# Reshaping an antibody against a bacterial nucleotidyltransferase

Our target was a nucleotidyltransferase from Microbacteriaceae, possibly just one domain of it. Its site offered strands bearing R18, R19, R26 and R28, beside a loop carrying I63 and T64.

Target sequence: MMLHDRVAVWLDERGVPRRLVYAGERYRVSDAPTVLPATPINEWTMHPTAGLGGGWRFQATTITGDCRVFDVRLDSARNEWVLVGTYE

Starting antibody Fv: VH: EVQLVQSGAEVKKPGDSLKISCKGSGYNFTSFWIGWVRQKPGKGLEWMGIIDPSDSETRYSPSSLGQVSISVDKSISTAYLQWSSLKASDTAMYYCARAVVTEDDDEKAITFVYWGQGTLVTVSS VL: QSVLTQPPSVSAAPGQKVTISCSGSNSNIGAAYVSWYQQLPETAPKLLIYENDQRLSGIPDRFSGSKSGTSATLGITGLQTGDEADYYCGTADSSGRIAVFGTGTKVTVL

Computed backbone of the complex, before any changes:
Amino acid sequence: MMLHDRVAVWLDERGVPRRLVYAGERYRVSDAPTVLPATPINEWTMHPTAGLGGGWRFQATTITGDCRVFDVRLDSARNEWVLVGTYE
Amino acid sequence: EVQLVQSGAEVKKPGDSLKISCKGSGYNFTSFWIGWVRQKPGKGLEWMGIIDPSDSETRYSPSSLGQVSISVDKSISTAYLQWSSLKASDTAMYYCARAVVTEDDDEKAITFVYWGQGTLVTVSS
Amino acid sequence: QSVLTQPPSVSAAPGQKVTISCSGSNSNIGAAYVSWYQQLPETAPKLLIYENDQRLSGIPDRFSGSKSGTSATLGITGLQTGDEADYYCGTADSSGRIAVFGTGTKVTVL
């Protein structure tokens, strides 16, 4: 699923995601995040993720154990994280 | 549905051994810590310890260290609290609880999210 | 070991607000997140608030939590007879390895 919602992501001291807020819920990262390479700009497609920087894929879990995979990318122009995909 | 079902009430004498149980269901048992909390008659909650079922890493409160043993059998999704020699002062309600443990520098927490129904242990002569 | 201090009791009429304080130190509340638990008569505790001010899903918004320095507060607005219970704060110590509970507060609805 491709998304472009803005999300709050918190990083550890090494710059690795440790938590985020999605749909009003706090999620804590529960695996080892993997790096997503930056996507190139392709202006003719107008794809929502085009031009975003590198990012992360990780599993994260709520306090009650609801678990999802998140793909997030940094919009370096706005210095904001973008949720580009999430999976159950 | 997440459930923690504890073994039944116990009436014991000082010096008896005892092992009470807490069976988890409705979730991946090894994904969450299990804590033990006691409540003496008319008193508040007192944390005794926690265990990570994935590797059996165990932590005890200072008052419980050397006094009880916390263990798991992950093949049957069950945690245990065990005494080799009960004292009258061990009379209490004992709860197990599924815990989330966070140790990150500025986000430390131990949070007890789901609780068992309790096991009443009465130790009297 | 260390314990978090709470008032023994608070009371108010239905519809009113009560607040419950939880006093600790730099080695617990000052270093770790606070959670709040409700224990209805003759029942197991249940989690209300985690990470200082986050309500567990299904908990009404008339329950609120906050933390300042080495103290935490649980607020209950619109008090109902079903809120009559013992309430406990809880946290970790500065190592993140040891849990500690408050002394408990009995809420009475007049």

Numbering runs sequentially along each chain. Every structure and binding change here came from computation, and none was measured. Each mutant was built on, and compared with, the best design so far, the reference.

## Heavy-chain T102D + D104M + E107W

We began in CDR-H3. T102 rested against the target's R28, D104 grazed R18, and E107 formed salt bridges with R18 and R19.

For predicted binding, the trio was beneficial and became the reference. D102 bridged to the target's R19, M104 packed on D12 and R18, and W107 lay against W10, R18 and R19. Arginine offers a flat face and a greasy stem as well as charge, which the larger side chains probably exploited.

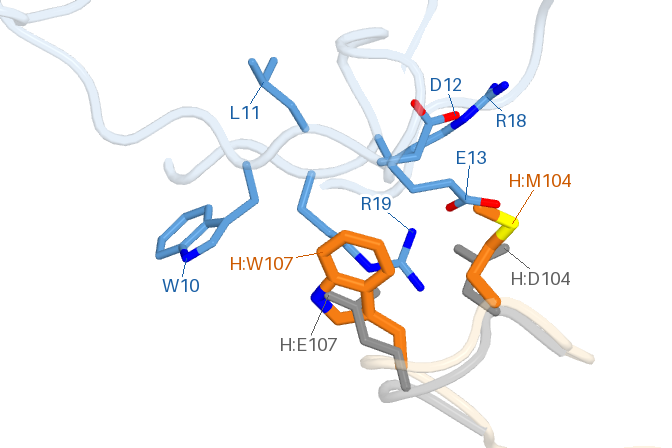
Heavy-chain E107W and D104M near target W10, R18 and R19, with old side chains gray, new ones orange and target residues blue. The close-ups each come from a single predicted structure, whose polar contacts are dashed; the description keeps to bonds found in a majority of the models.

## Heavy-chain V100Y + W107D

V100 touched the target's R28 and I63, while W107 covered W10, R18 and R19.

Modelled binding under these swaps was badly impaired. Y100 hydrogen-bonded to the target's R28 and D107 paired with R19, but the tryptophan's packing vanished. Charge was apparently a poor substitute.

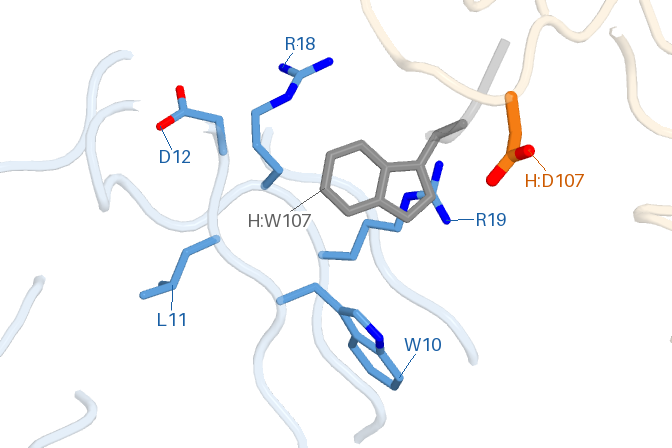
Heavy-chain W107D beside target W10, R18 and R19.

## Heavy-chain T111V + light-chain I98Y

Heavy-chain T111 leaned on the target's I63. Light-chain I98 had no steady partner.

With both applied, the interaction was expected to strengthen, and they were carried forward. V111 still met the target's I63, while Y98 made no lasting contact. Trading a hydroxyl for a methyl plausibly suited that hydrophobic neighbor, though neither swap was tested alone.

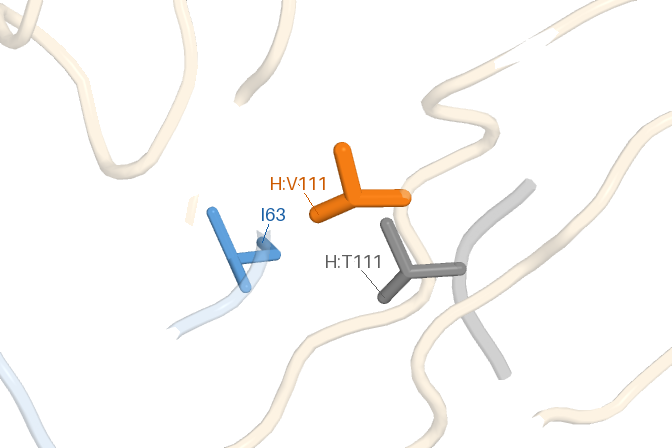
Heavy-chain T111V beside target I63.

## Heavy-chain S56F + D102T + M104D + W107Q

S56 stood clear of the target. D102 now paired with the target's R19 and R28, M104 touched W10, R18 and R19, and W107 reached W10, R19, V21, R26 and R28.

The set was strongly detrimental to predicted binding. F56 and D104 found no stable partners, T102 only brushed the target's R28, and Q107 kept just R19. Losing salt bridges and packing together was the likely cost.

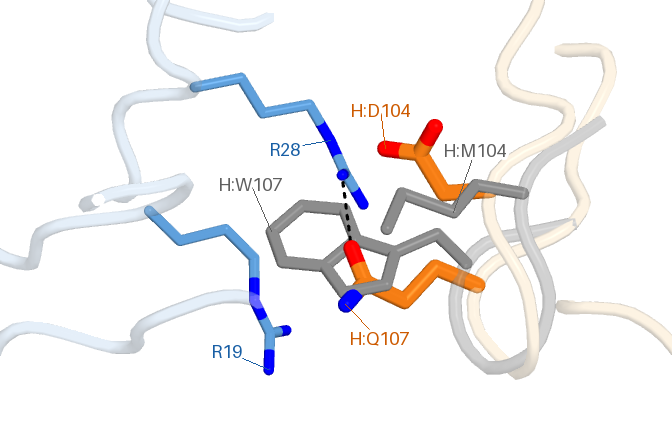
Heavy-chain W107Q and M104D near target R19 and R28, with the old binder laid onto the new pose.

## Heavy-chain R98I + V111I + light-chain E51R

Heavy-chain R98 hydrogen-bonded to the target's T64 backbone, and V111 touched I63. Light-chain E51 bridged to the target's R26 and R28.

Computed binding suffered severely, and no reliable pose emerged. Placing a positive charge opposite arginines was one plausible cause.

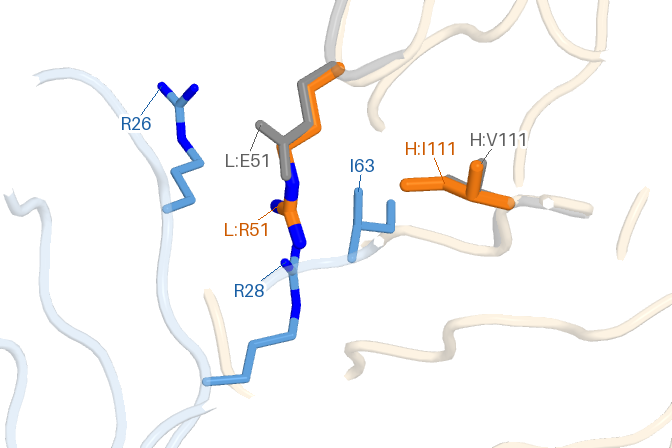
Light-chain E51R and heavy-chain V111I laid onto the earlier pose, near target R26, R28 and I63.

## Heavy-chain S31A + F32Y + M104D + W107N

S31 had no regular contact, and F32 skimmed the target's T61, I63 and G65. M104 and W107 covered the strands around the target's W10 and R19.

Here the association was expected to weaken sharply. A31 and Y32 added little. D104 gained a salt bridge to the target's R18, and N107 a hydrogen bond to R19, but these seemingly could not replace broad packing.

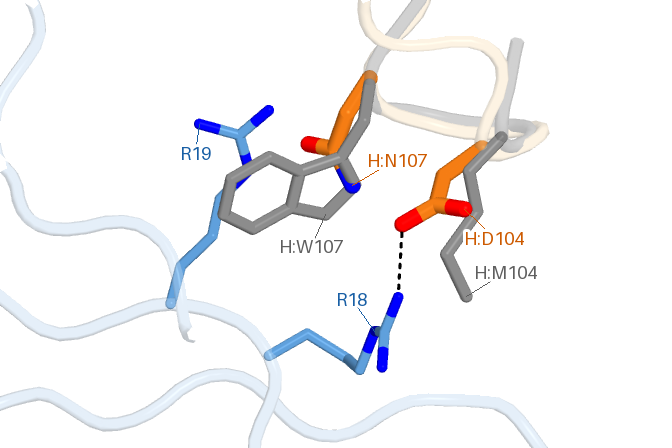
Heavy-chain W107N and M104D near target R18 and R19, with the old binder laid onto the new pose.

## Heavy-chain S56F + D105Y + A109D + light-chain Y50I

None of these heavy-chain residues held a steady contact. Light-chain Y50 touched the target's I63 and hydrogen-bonded to E25.

As far as predicted binding went, the combination was beneficial, and it became the reference. Y105 settled against the target's W10, L11, R18 and R19, hydrogen-bonding to the L11 and D12 backbone. F56 remained uninvolved, D109 grazed the target's I63, and I50 kept I63 but lost E25. Heavy-chain R98 also lost its hydrogen bond. The tyrosine's new foothold was the likeliest contributor, though it was not isolated.

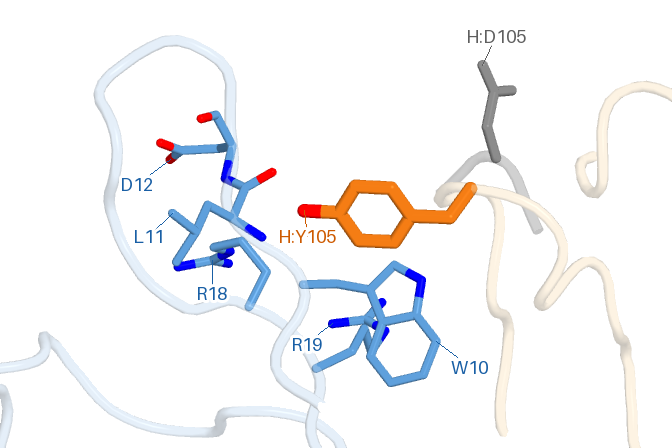
Heavy-chain D105Y beside target W10, L11, D12, R18 and R19.

## Heavy-chain V100N + D102P + D109W

V100 sat against the target's I63, D109 just reached it, and D102 bridged to R19 and R28.

Modelled binding was greatly impaired, leaving no trustworthy pose. Proline removed a charge and may have distorted the loop, while asparagine probably suited the target's I63 poorly.

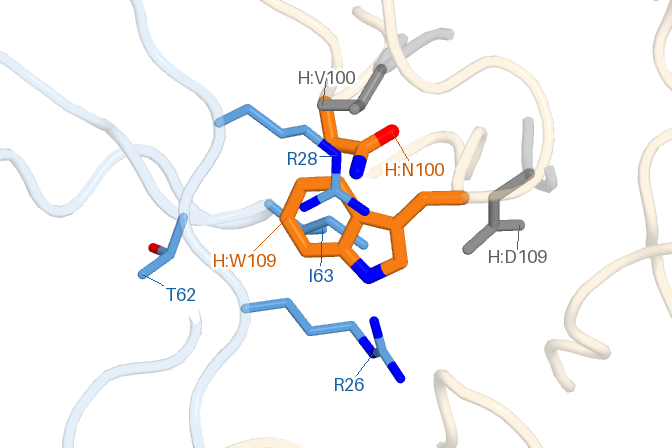
Heavy-chain V100N and D109W laid onto the earlier pose, near target R28 and I63.

## Heavy-chain D102S + V113I + Y114R

D102 held the target's R19 and R28. V113 and Y114 only brushed the target's I63 and T64, respectively.

With these swaps, binding was expected to weaken drastically, and the antibody could not be placed with confidence. Serine cannot form salt bridges, which may have mattered most.

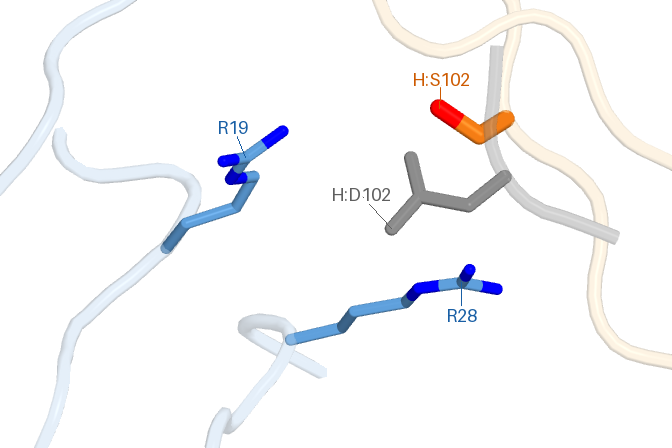
Heavy-chain D102S beside target R19 and R28.

## Heavy-chain F32L + V100Y

F32 lightly touched the target's T61 and G65, and V100 rested on I63.

The pair was highly detrimental to computed binding. L32 lost contact. Y100 kept the target's I63 and again hydrogen-bonded to R28, while heavy-chain D102 stopped packing there. The ring may have crowded its neighbor, although the contacts did not fully explain so large a drop.

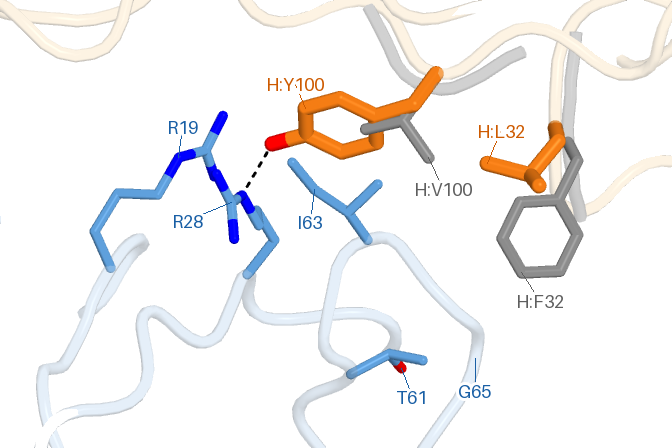
Heavy-chain V100Y and F32L near target R28, T61, I63 and G65.

## Heavy-chain R98L + Y114P + light-chain E51G + L56M

Heavy-chain R98 and Y114 and light-chain L56 all skimmed the target around T64. Light-chain E51 packed on the target's R26 and I63 and paired with R28.

Predicted binding was severely impaired, with no dependable pose. Glycine gave up both charge and packing, though proline could also have disturbed the base of CDR-H3.

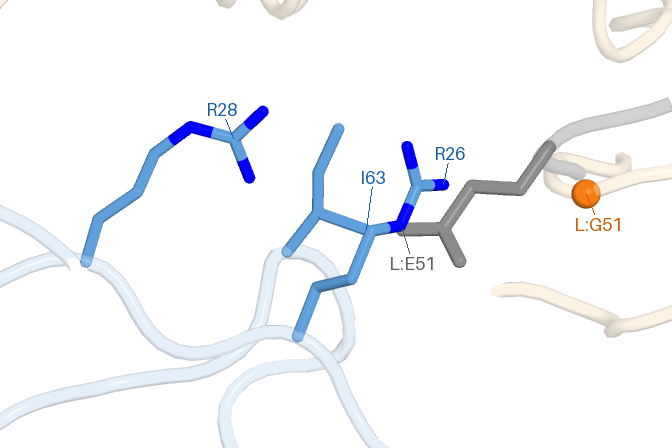
Light-chain E51G beside target R26, R28 and I63.

## Heavy-chain W107E + light-chain E51W

Heavy-chain W107 now spanned the target's W10, R19 to V21, and R26 to R28. Light-chain E51 met the target's R26, R28 and I63.

When they traded identities, the interaction was expected to weaken greatly, and no convincing pose remained. The composition was unchanged, so placement of ring and charge appeared to matter.

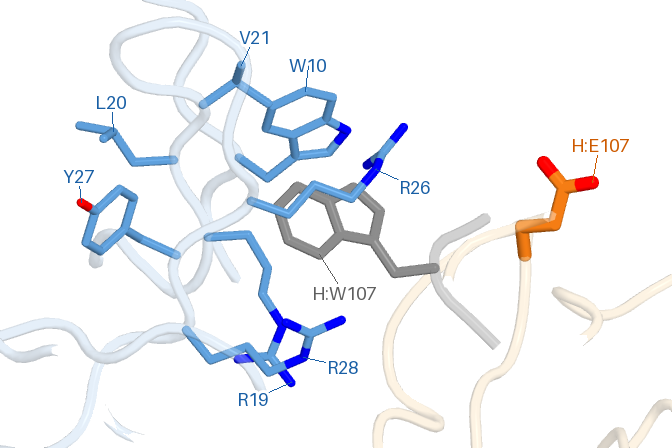
Heavy-chain W107E laid onto the earlier pose, near target W10, R19, V21, R26 and R28.

## Heavy-chain F32R + D102T + Y105F + light-chain Y33A

Heavy-chain F32 grazed the target's T61 and G65, D102 paired with R19 and R28, and Y105 packed around W10 while bonding to the L11 and D12 backbone. Light-chain Y33 packed against and hydrogen-bonded to the target's R26.

For modelled binding, this was very detrimental, and the pose became uncertain. Removing a carboxylate and both tyrosine hydroxyls probably stripped away several anchors at once.

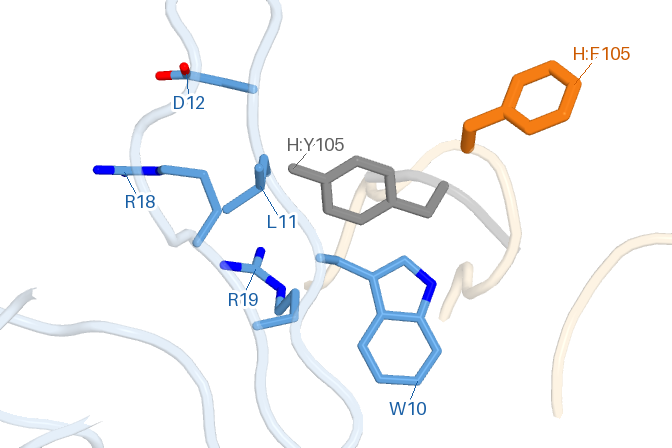
Heavy-chain Y105F laid onto the earlier pose, near target W10, L11, D12, R18 and R19.

## Heavy-chain Y105D + W107Y + light-chain I50Y

Heavy-chain Y105 and W107 together covered the target's strands around W10 and R19. Light-chain I50 touched the target's I63.

Computed binding fell steeply, and the pose shifted. Y50 kept the target's I63, but D105 disengaged and Y107 merely brushed R19. Earlier contacts returned near the target's T64, apparently too little to offset the uncovered strands.

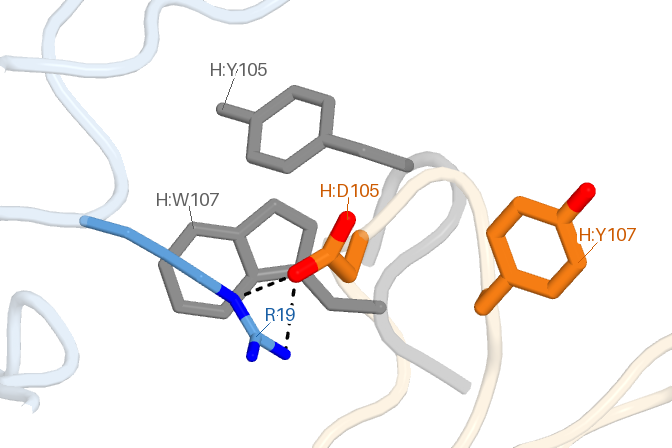
Heavy-chain W107Y and Y105D near target R19, with the old binder laid onto the new pose.

## Heavy-chain D102G + Y105H + D106Y + V113N

D102 bridged to the target's R19 and R28, and Y105 engaged W10 to D12, R18 and R19. D106 just reached the target's W10, and V113 grazed I63.

Binding was expected to weaken dramatically, and no credible pose was found. Glycine lacked the charge, and histidine probably lacked tyrosine's reach.

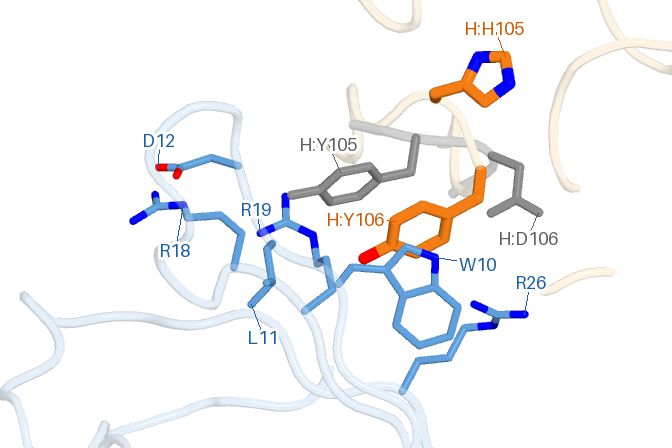
Heavy-chain Y105H and D106Y laid onto the earlier pose, near target W10, D12, R18 and R19.

## What the predictions favored

The best design carried heavy-chain S56F + T102D + D104M + D105Y + E107W + A109D + T111V and light-chain Y50I + I98Y. Its predicted binding was far better than the start's, with moderate confidence in the interface.

Final antibody Fv: VH: EVQLVQSGAEVKKPGDSLKISCKGSGYNFTSFWIGWVRQKPGKGLEWMGIIDPSDFETRYSPSSLGQVSISVDKSISTAYLQWSSLKASDTAMYYCARAVVDEMYDWKDIVFVYWGQGTLVTVSS VL: QSVLTQPPSVSAAPGQKVTISCSGSNSNIGAAYVSWYQQLPETAPKLLIIENDQRLSGIPDRFSGSKSGTSATLGITGLQTGDEADYYCGTADSSGRYAVFGTGTKVTVL

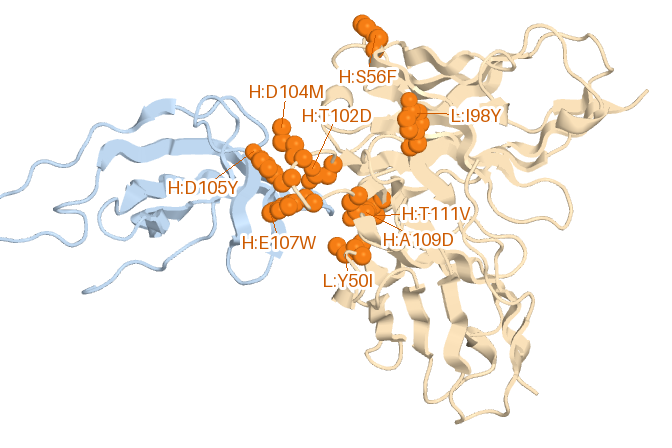
The final complex, target pale blue and binder pale orange, with side chains that differ from the start as orange spheres.

Because swaps always came in groups, each preference was an inference. The predictions favored covering the target's W10 and neighboring arginines with large side chains: heavy-chain M104, W107 and Y105, whose hydroxyl could reach the backbone. They favored acids at heavy-chain 102, facing the target's R19 and R28, and light-chain 51, facing R28. Light-chain Y33 supplied a ring and hydrogen bond at the target's R26, while compact hydrophobic residues, heavy-chain V100 and V111 and light-chain I50, surrounded I63.

The predictions argued against removing either acid, putting tyrosine at heavy-chain 100, or placing acids or small polar residues at heavy-chain 104, 105 and 107. On this arginine-rich face, they favored a few well-placed negative charges amid broad packing.